The target is the bacterial large ribosomal subunit protein bL17: MRHRKNGRQLGRQTKHRWALFRSLVTSLLEHERIETTEAKAKEIRGFTDRMITLGKEGTLPARRQALSFIRSKDVVSKLFSDVAPRFKDRTGGYTRMVKTRRRVGDAAKLVAIELVMRPDTASAKKQIPTASAPASPSAG

The starting design is a 68-residue minibinder: SEDDEEIARLAKEIGPTDAKFLLFLAEKADELDFDDDFVEEMVEDLREDGFSDASIRFFRLLVRKLAQ

Here is the predicted structure of the unmutated complex.
């Protein structure tokens, strides 16, 4: 039985990729904003969305799944008790990306990826009751 | 095929929540071209968190199916 997907000579590098993805998602859920390459941000968005969906489900199997991906019990606790409830009324779109810079050398596009509903951002939503600020896209 | 029947049977055994999660992981393993060592790292993590042998077999079968 073989499921050899070109990983032999790159196996060690590939091994670090799984740990990296878990680490980045864990950091994003913990710090609610991180900087990484655009490619990684796009990939961890999918993982992050899945984790938030698991937290919204709230079942024991969902928590076990989150733990197998997020190595921190504290972050999983935060995910299930704090982060996921913020998104109870939202279906998707849990993160946003903002291009920040290009890395020297390979010119990789770097972005900041962050949760769209964060405590200081959500609770500090300015109630400017007028039309003085029609441009809300400046955030994204 | 025999793998497809086994995948379906295991999905019922492990339940829809676990099946969906393991499918997600298998899809990512295929999308990112994870090799055997990478998949074994994933399996090790799943076992540490108490996923059953049926869950692990389901995941491995999915990885193999998607690699075809």
């Amino acid at each position: 039985m073989r499921h050899r997907k070109n990983g032999r000579q790159l196996g060690r590098q590939t091994k670090h990729r799984w740990a990296l993805f878990r680490s980045l998602v864990t950091s994003l859920l913990e710090h609610e904003r991180i900087e990484t390459t655009e490619a990684k941000a796009k990939e961890i968005r999918g993982f992050t969305d899945r984790m938030i969906t698991l937290g919204k489900e709230g079942t024991l199997p969902a928590r076990r799944q989150a733990l197998s991906f997020i190595r921190s019990k504290d972050v999983v606790s935060k995910l299930f008790s704090d982060v996921a409830p913020r998104f109870k009324d939202r279906t998707g779109g849990y993160t946003r990306m903002v291009k920040t810079r290009r890395r020297v050398g390979d010119a990789a596009k770097l972005v900041a990826i962050e949760l769209v509903m964060r405590p200081d951002t959500a609770s500090a939503k300015k109630q400017i009751p007028t039309a003085s600020a029609p441009a809300s896209p400046s955030a994204g | 095929s025999e793998d497809d029947e086994e995948i379906a049977r295991l999905a019922k055994e492990i339940g829809p929540t676990d099946a969906k999660f393991l499918l997600f992981l298998a899809e990512k393993a295929d999308e990112l071209d994870f090799d055997d060592d990478f998949v074994e790292e994933m399996v090790e993590d799943l076992r540490e968190d108490g996923f059953s042998d049926a869950s692990i077999r389901f995941f491995r079968l999915l990885v193999r199916k998607l690699a075809q």

The site on bL17 is mostly helical, mixing aromatic residues (W18, F21, F47, F69) with arginines (R17, R22, R50, R64, R71) and polar Q65 and S68. All structures and outcomes here are computed predictions, plausible but untested by experiment. Every swap is in the binder, and each variant is built on and compared with the incumbent, the best design so far.

## E41→I and F51→L

The starting design has no reliable placement on the target, so E41 in helix 3 and F51 in a loop have no assignable contacts. Is this pair a help, a hindrance or neither?

Prediction: A hindrance. The variant cannot be placed reliably either, so contacts offer no explanation. The start stays.

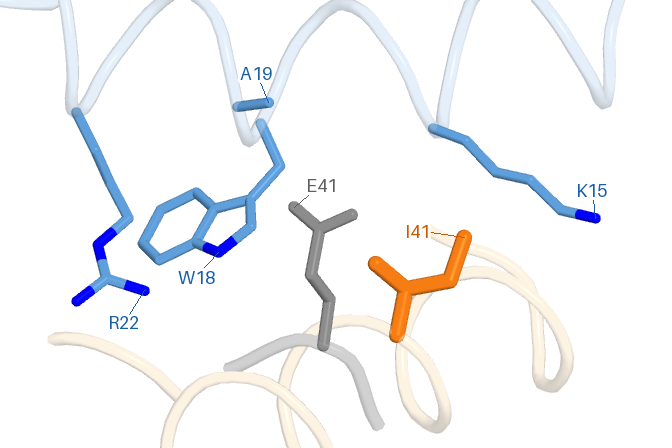
E41→I near target K15, W18 and R22, with the old side chain gray, the new one orange and target residues blue. Here and below, any dashes link polar atoms that lie close in one sampled model; the text follows the consensus of the predictions, so the two can differ.

## F38→E and R64→Y

Binder F38 sits in helix 3 and binder R64 in helix 4, their contacts likewise unknown. Does this variant bind less well than the incumbent?

Prediction: No, it binds far better and takes over. E38 forms a salt bridge with target R17, while Y64 makes no consistent contact. The charge pair is a plausible cause, though this variant cannot separate the swaps.

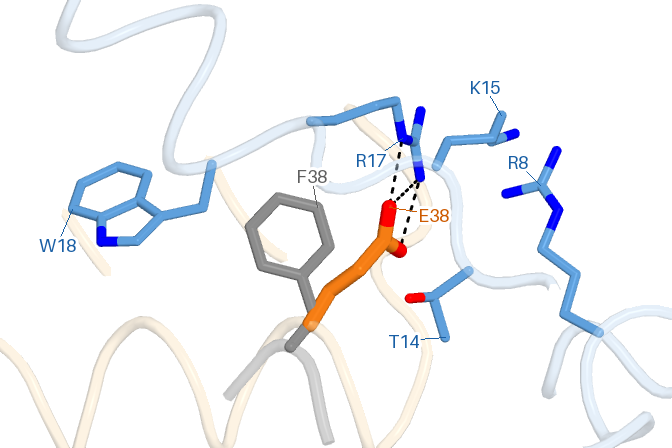
F38→E beside target K15, R17 and W18.

## M42→L

M42, in helix 3, rests against target W18. Does leucine cost us any binding?

Prediction: Yes, a great deal, so M42 stays. The binder no longer has a dependable pose. Branched leucine may be unable to fit against the ring as flexible methionine does.

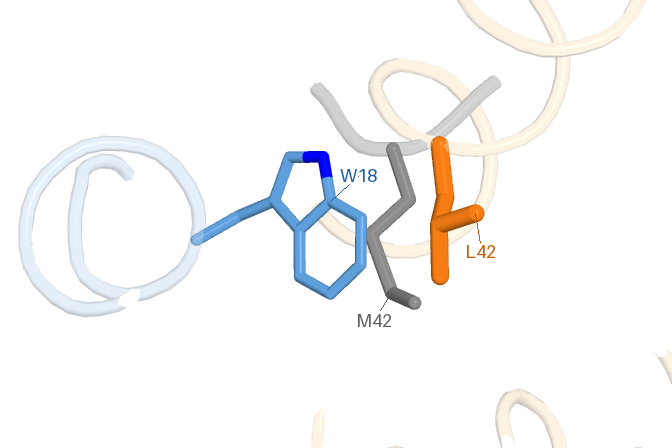
M42→L beside target W18.

## T17→S

T17, in helix 2, makes a backbone hydrogen bond with target Q65. The verdict on serine?

Prediction: Strongly beneficial, giving a new incumbent. S17 keeps that bond and adds another to Q65. Shedding threonine's methyl group may let the hydroxyl orient better.

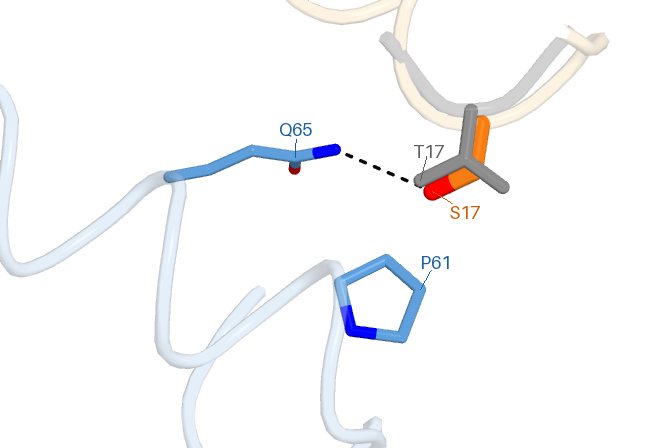
T17→S with target P61 and Q65.

## L25→I and L32→M

In helix 2, L25 grazes target W18, while L32 nestles against target F21, E43 and F47 and makes a backbone hydrogen bond with R17. Do these swaps help, hinder or neither?

Prediction: They hinder, and both are dropped. I25 packs against W18 and M32 keeps leucine's partners, but binder F34 loses contact with target F21. Either swap might disturb the neighboring packing.

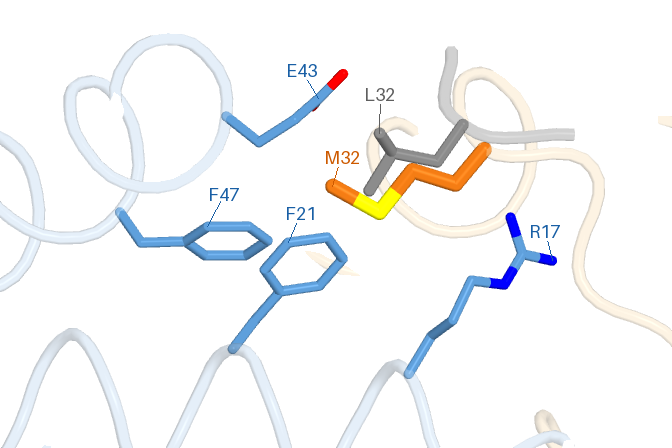
L32→M among target R17, F21, E43 and F47.

## K20→I

K20, in helix 2, holds its positive charge near that of target R50. Does isoleucine here weaken binding?

Prediction: No, binding is about the same, and K20 stays. I20 only brushes R50. The repulsion it removes may be mild to begin with.

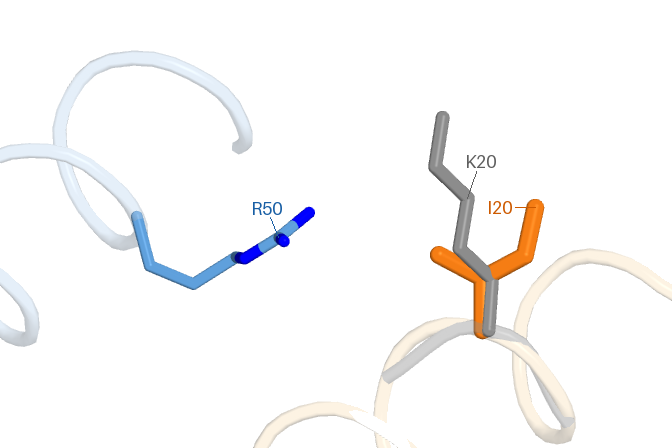
K20→I beside target R50.

## K28→I

K28, also in helix 2, lies against target G46 and F47. Is there a price for this swap?

Prediction: Yes, much binding is lost, so K28 remains. I28 meets target F21 instead, and binder L32 also loses F47. Lysine's long hydrocarbon stem probably reaches where isoleucine cannot.

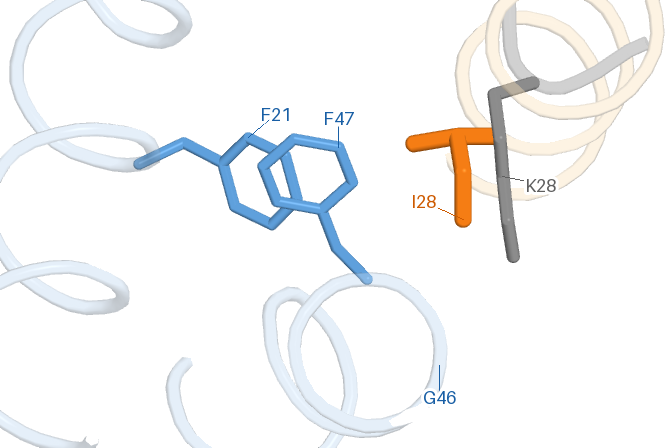
K28→I with target F21, G46 and F47.

## F24→W and F58→Y

F24, in helix 2, presses against target F47 and R50, while F58, in helix 4, has no regular target partner. The verdict on this pair?

Prediction: Detrimental, so neither is kept. W24 touches the same residues and Y58 still has no partner, leaving the decline unexplained by contacts.

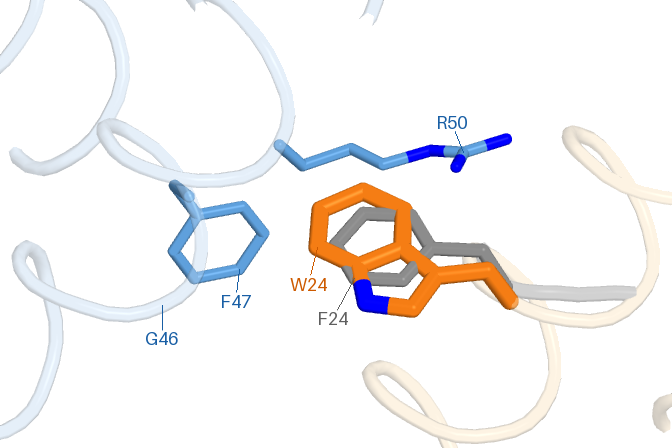
F24→W near target G46, F47 and R50.

## F51→N

Loop residue F51 leans on target Q65. Is asparagine a help, a hindrance or neither?

Prediction: Neither, really, and the incumbent stands. N51 gives up the contact, while binder F21 gains one with target M51, perhaps compensating.

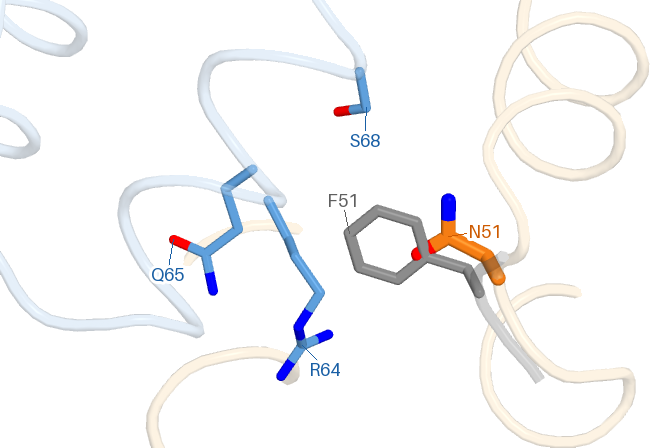
F51→N near target R64, Q65 and S68.

## L46→T

L46, in helix 3, just skims target S68. Does the threonine variant bind less well?

Prediction: No, about as well, and L46 stays. T46 makes no lasting target contact, but there is probably little to lose here.

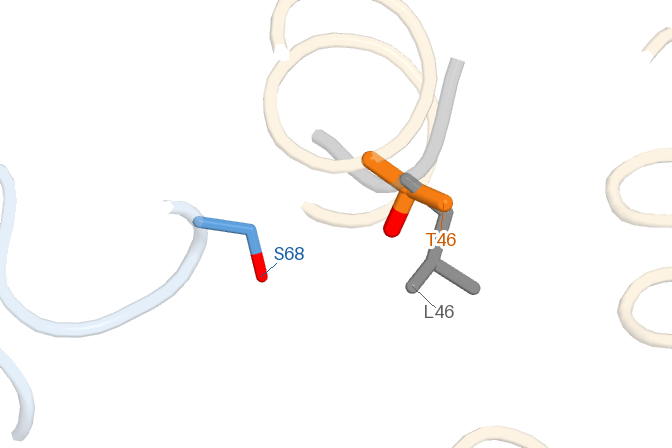
L46→T beside target S68.

## E38→A

E38, in helix 3, lies against target K15 and forms its salt bridge with R17. Does alanine cost us anything?

Prediction: Yes, binding weakens, so E38 is retained. A38 only grazes target T14 and K15, although binder E41 now packs against K15. This single swap suggests that the salt bridge contributes.

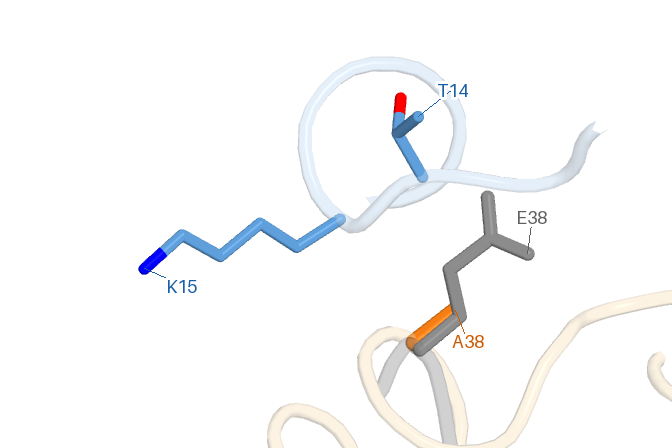
E38→A near target T14 and K15, with the old binder laid onto the new pose.

## F34→E

From its loop, F34 contacts target R17, W18 and F21. The verdict on glutamate?

Prediction: Severely detrimental, and F34 stays. No reliable pose remains. Even with an arginine nearby, a carboxylate is probably a poor substitute for a ring among aromatic neighbors.

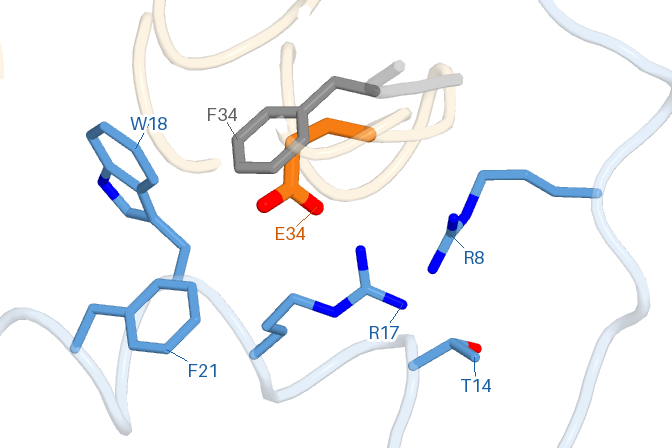
F34→E among target R17, W18 and F21.

## E41→I

In the incumbent, helix 3 residue E41 lightly touches target K15, H16 and W18. Does isoleucine on its own help, hinder or neither?

Prediction: Neither, so E41 remains. I41 packs more closely against K15 and W18, but the added contact apparently earns little.

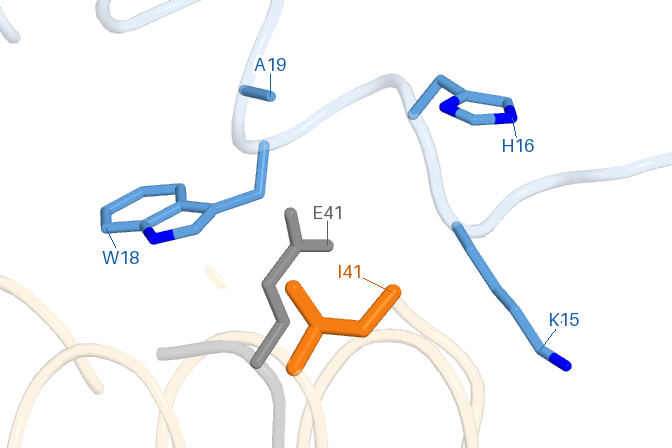
E41→I with target K15, H16, W18 and A19.

## S17→E and Y64→F

S17, in helix 2, hydrogen-bonds with target Q65, while Y64, in helix 4, has no consistent target contact. Does this variant bind less well than the incumbent?

Prediction: Yes, less well, and both swaps are discarded. E17 merely brushes Q65, and F64 remains without a partner. The lost hydrogen bonds are the likelier cause, though neither swap is tested alone.

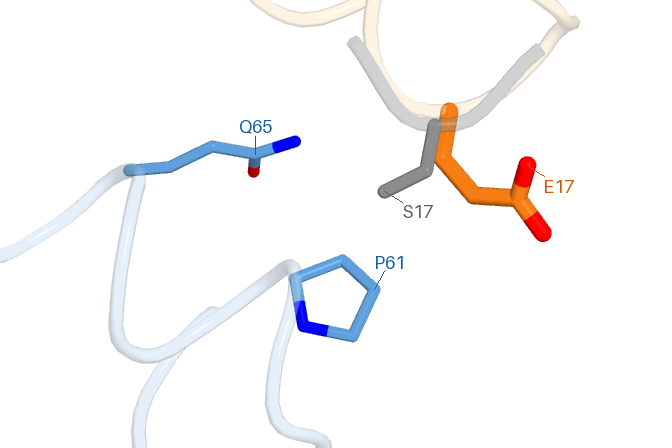
S17→E beside target P61 and Q65.

## F21→L

The binder's F21, in helix 2, sits against target L54 and Q65. Does leucine sacrifice any binding?

Prediction: Yes, a large amount, so phenylalanine stays. The variant cannot be placed with confidence. Leucine is also hydrophobic, which suggests that the ring's size or flatness matters.

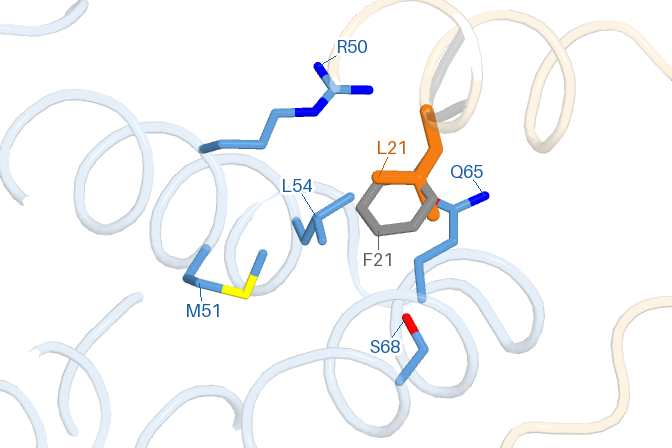
Binder F21→L near target M51, L54 and Q65, with the variant laid onto the earlier design's pose.

## D45→M and D49→G

Both aspartates lie in helix 3. D45 hydrogen-bonds with target W18 and forms salt bridges with R22 and R71, also packing against the latter. D49 touches target S68 and pairs with R71 too. The verdict on replacing both?

Prediction: Strongly beneficial, and the variant becomes the incumbent. M45 packs against target W18, R22, S68 and F69, while G49 skims target R64 and S68. Covering this partly aromatic patch may be worth more than the lost salt bridges, particularly as binder E48 pairs with R71 in this design. Neither swap can be credited alone.

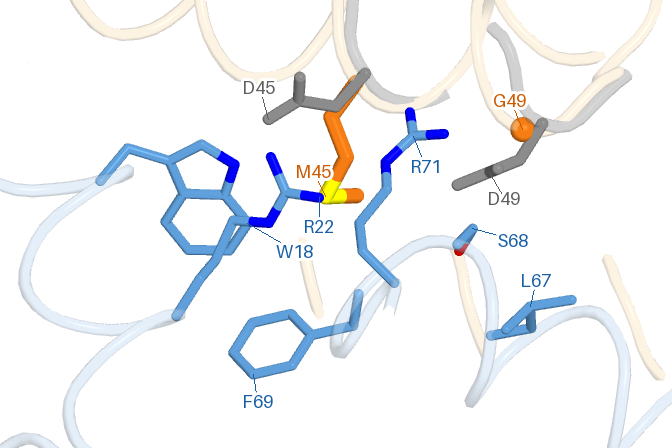
D45→M and D49→G with target W18, R22, S68, F69 and R71.

## What bL17 wants from a binder

The best design overall carries T17→S, F38→E, D45→M, D49→G and R64→Y: SEDDEEIARLAKEIGPSDAKFLLFLAEKADELDFDDDEVEEMVEMLREGGFSDASIRFFRLLVYKLAQ

It has a confidently modelled interface and is predicted to bind far better than the start.

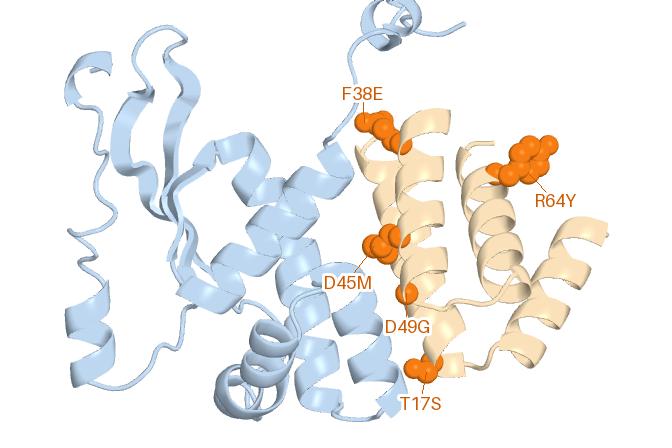
The whole final complex, with the target pale blue, the binder pale orange and side chains that differ from the start as orange spheres.

The predictions favor well-fitted nonpolar side chains: phenylalanine at binder position 21 against target L54 and Q65, phenylalanine at 34 against target W18 and F21, and methionine at 42 against W18. Binder K28 supplies a long side chain to target F47, alongside binder F24 and L32. Methionine at 45 with glycine at 49 is favored as a pair.

They also favor specific polar partners, namely a small serine at binder position 17 for target Q65 and a glutamate at 38 for target R17. Binder positions 20, 41, 46 and 51 tolerate the single swaps tried, without gaining from them.

The modelled results argue against placing an acid at binder position 34, removing the one at 38, or assuming that any hydrophobic residue will do. Leucine at 21 or 42 and isoleucine at 28 each bring a large predicted loss, suggesting that shape and reach matter on this surface.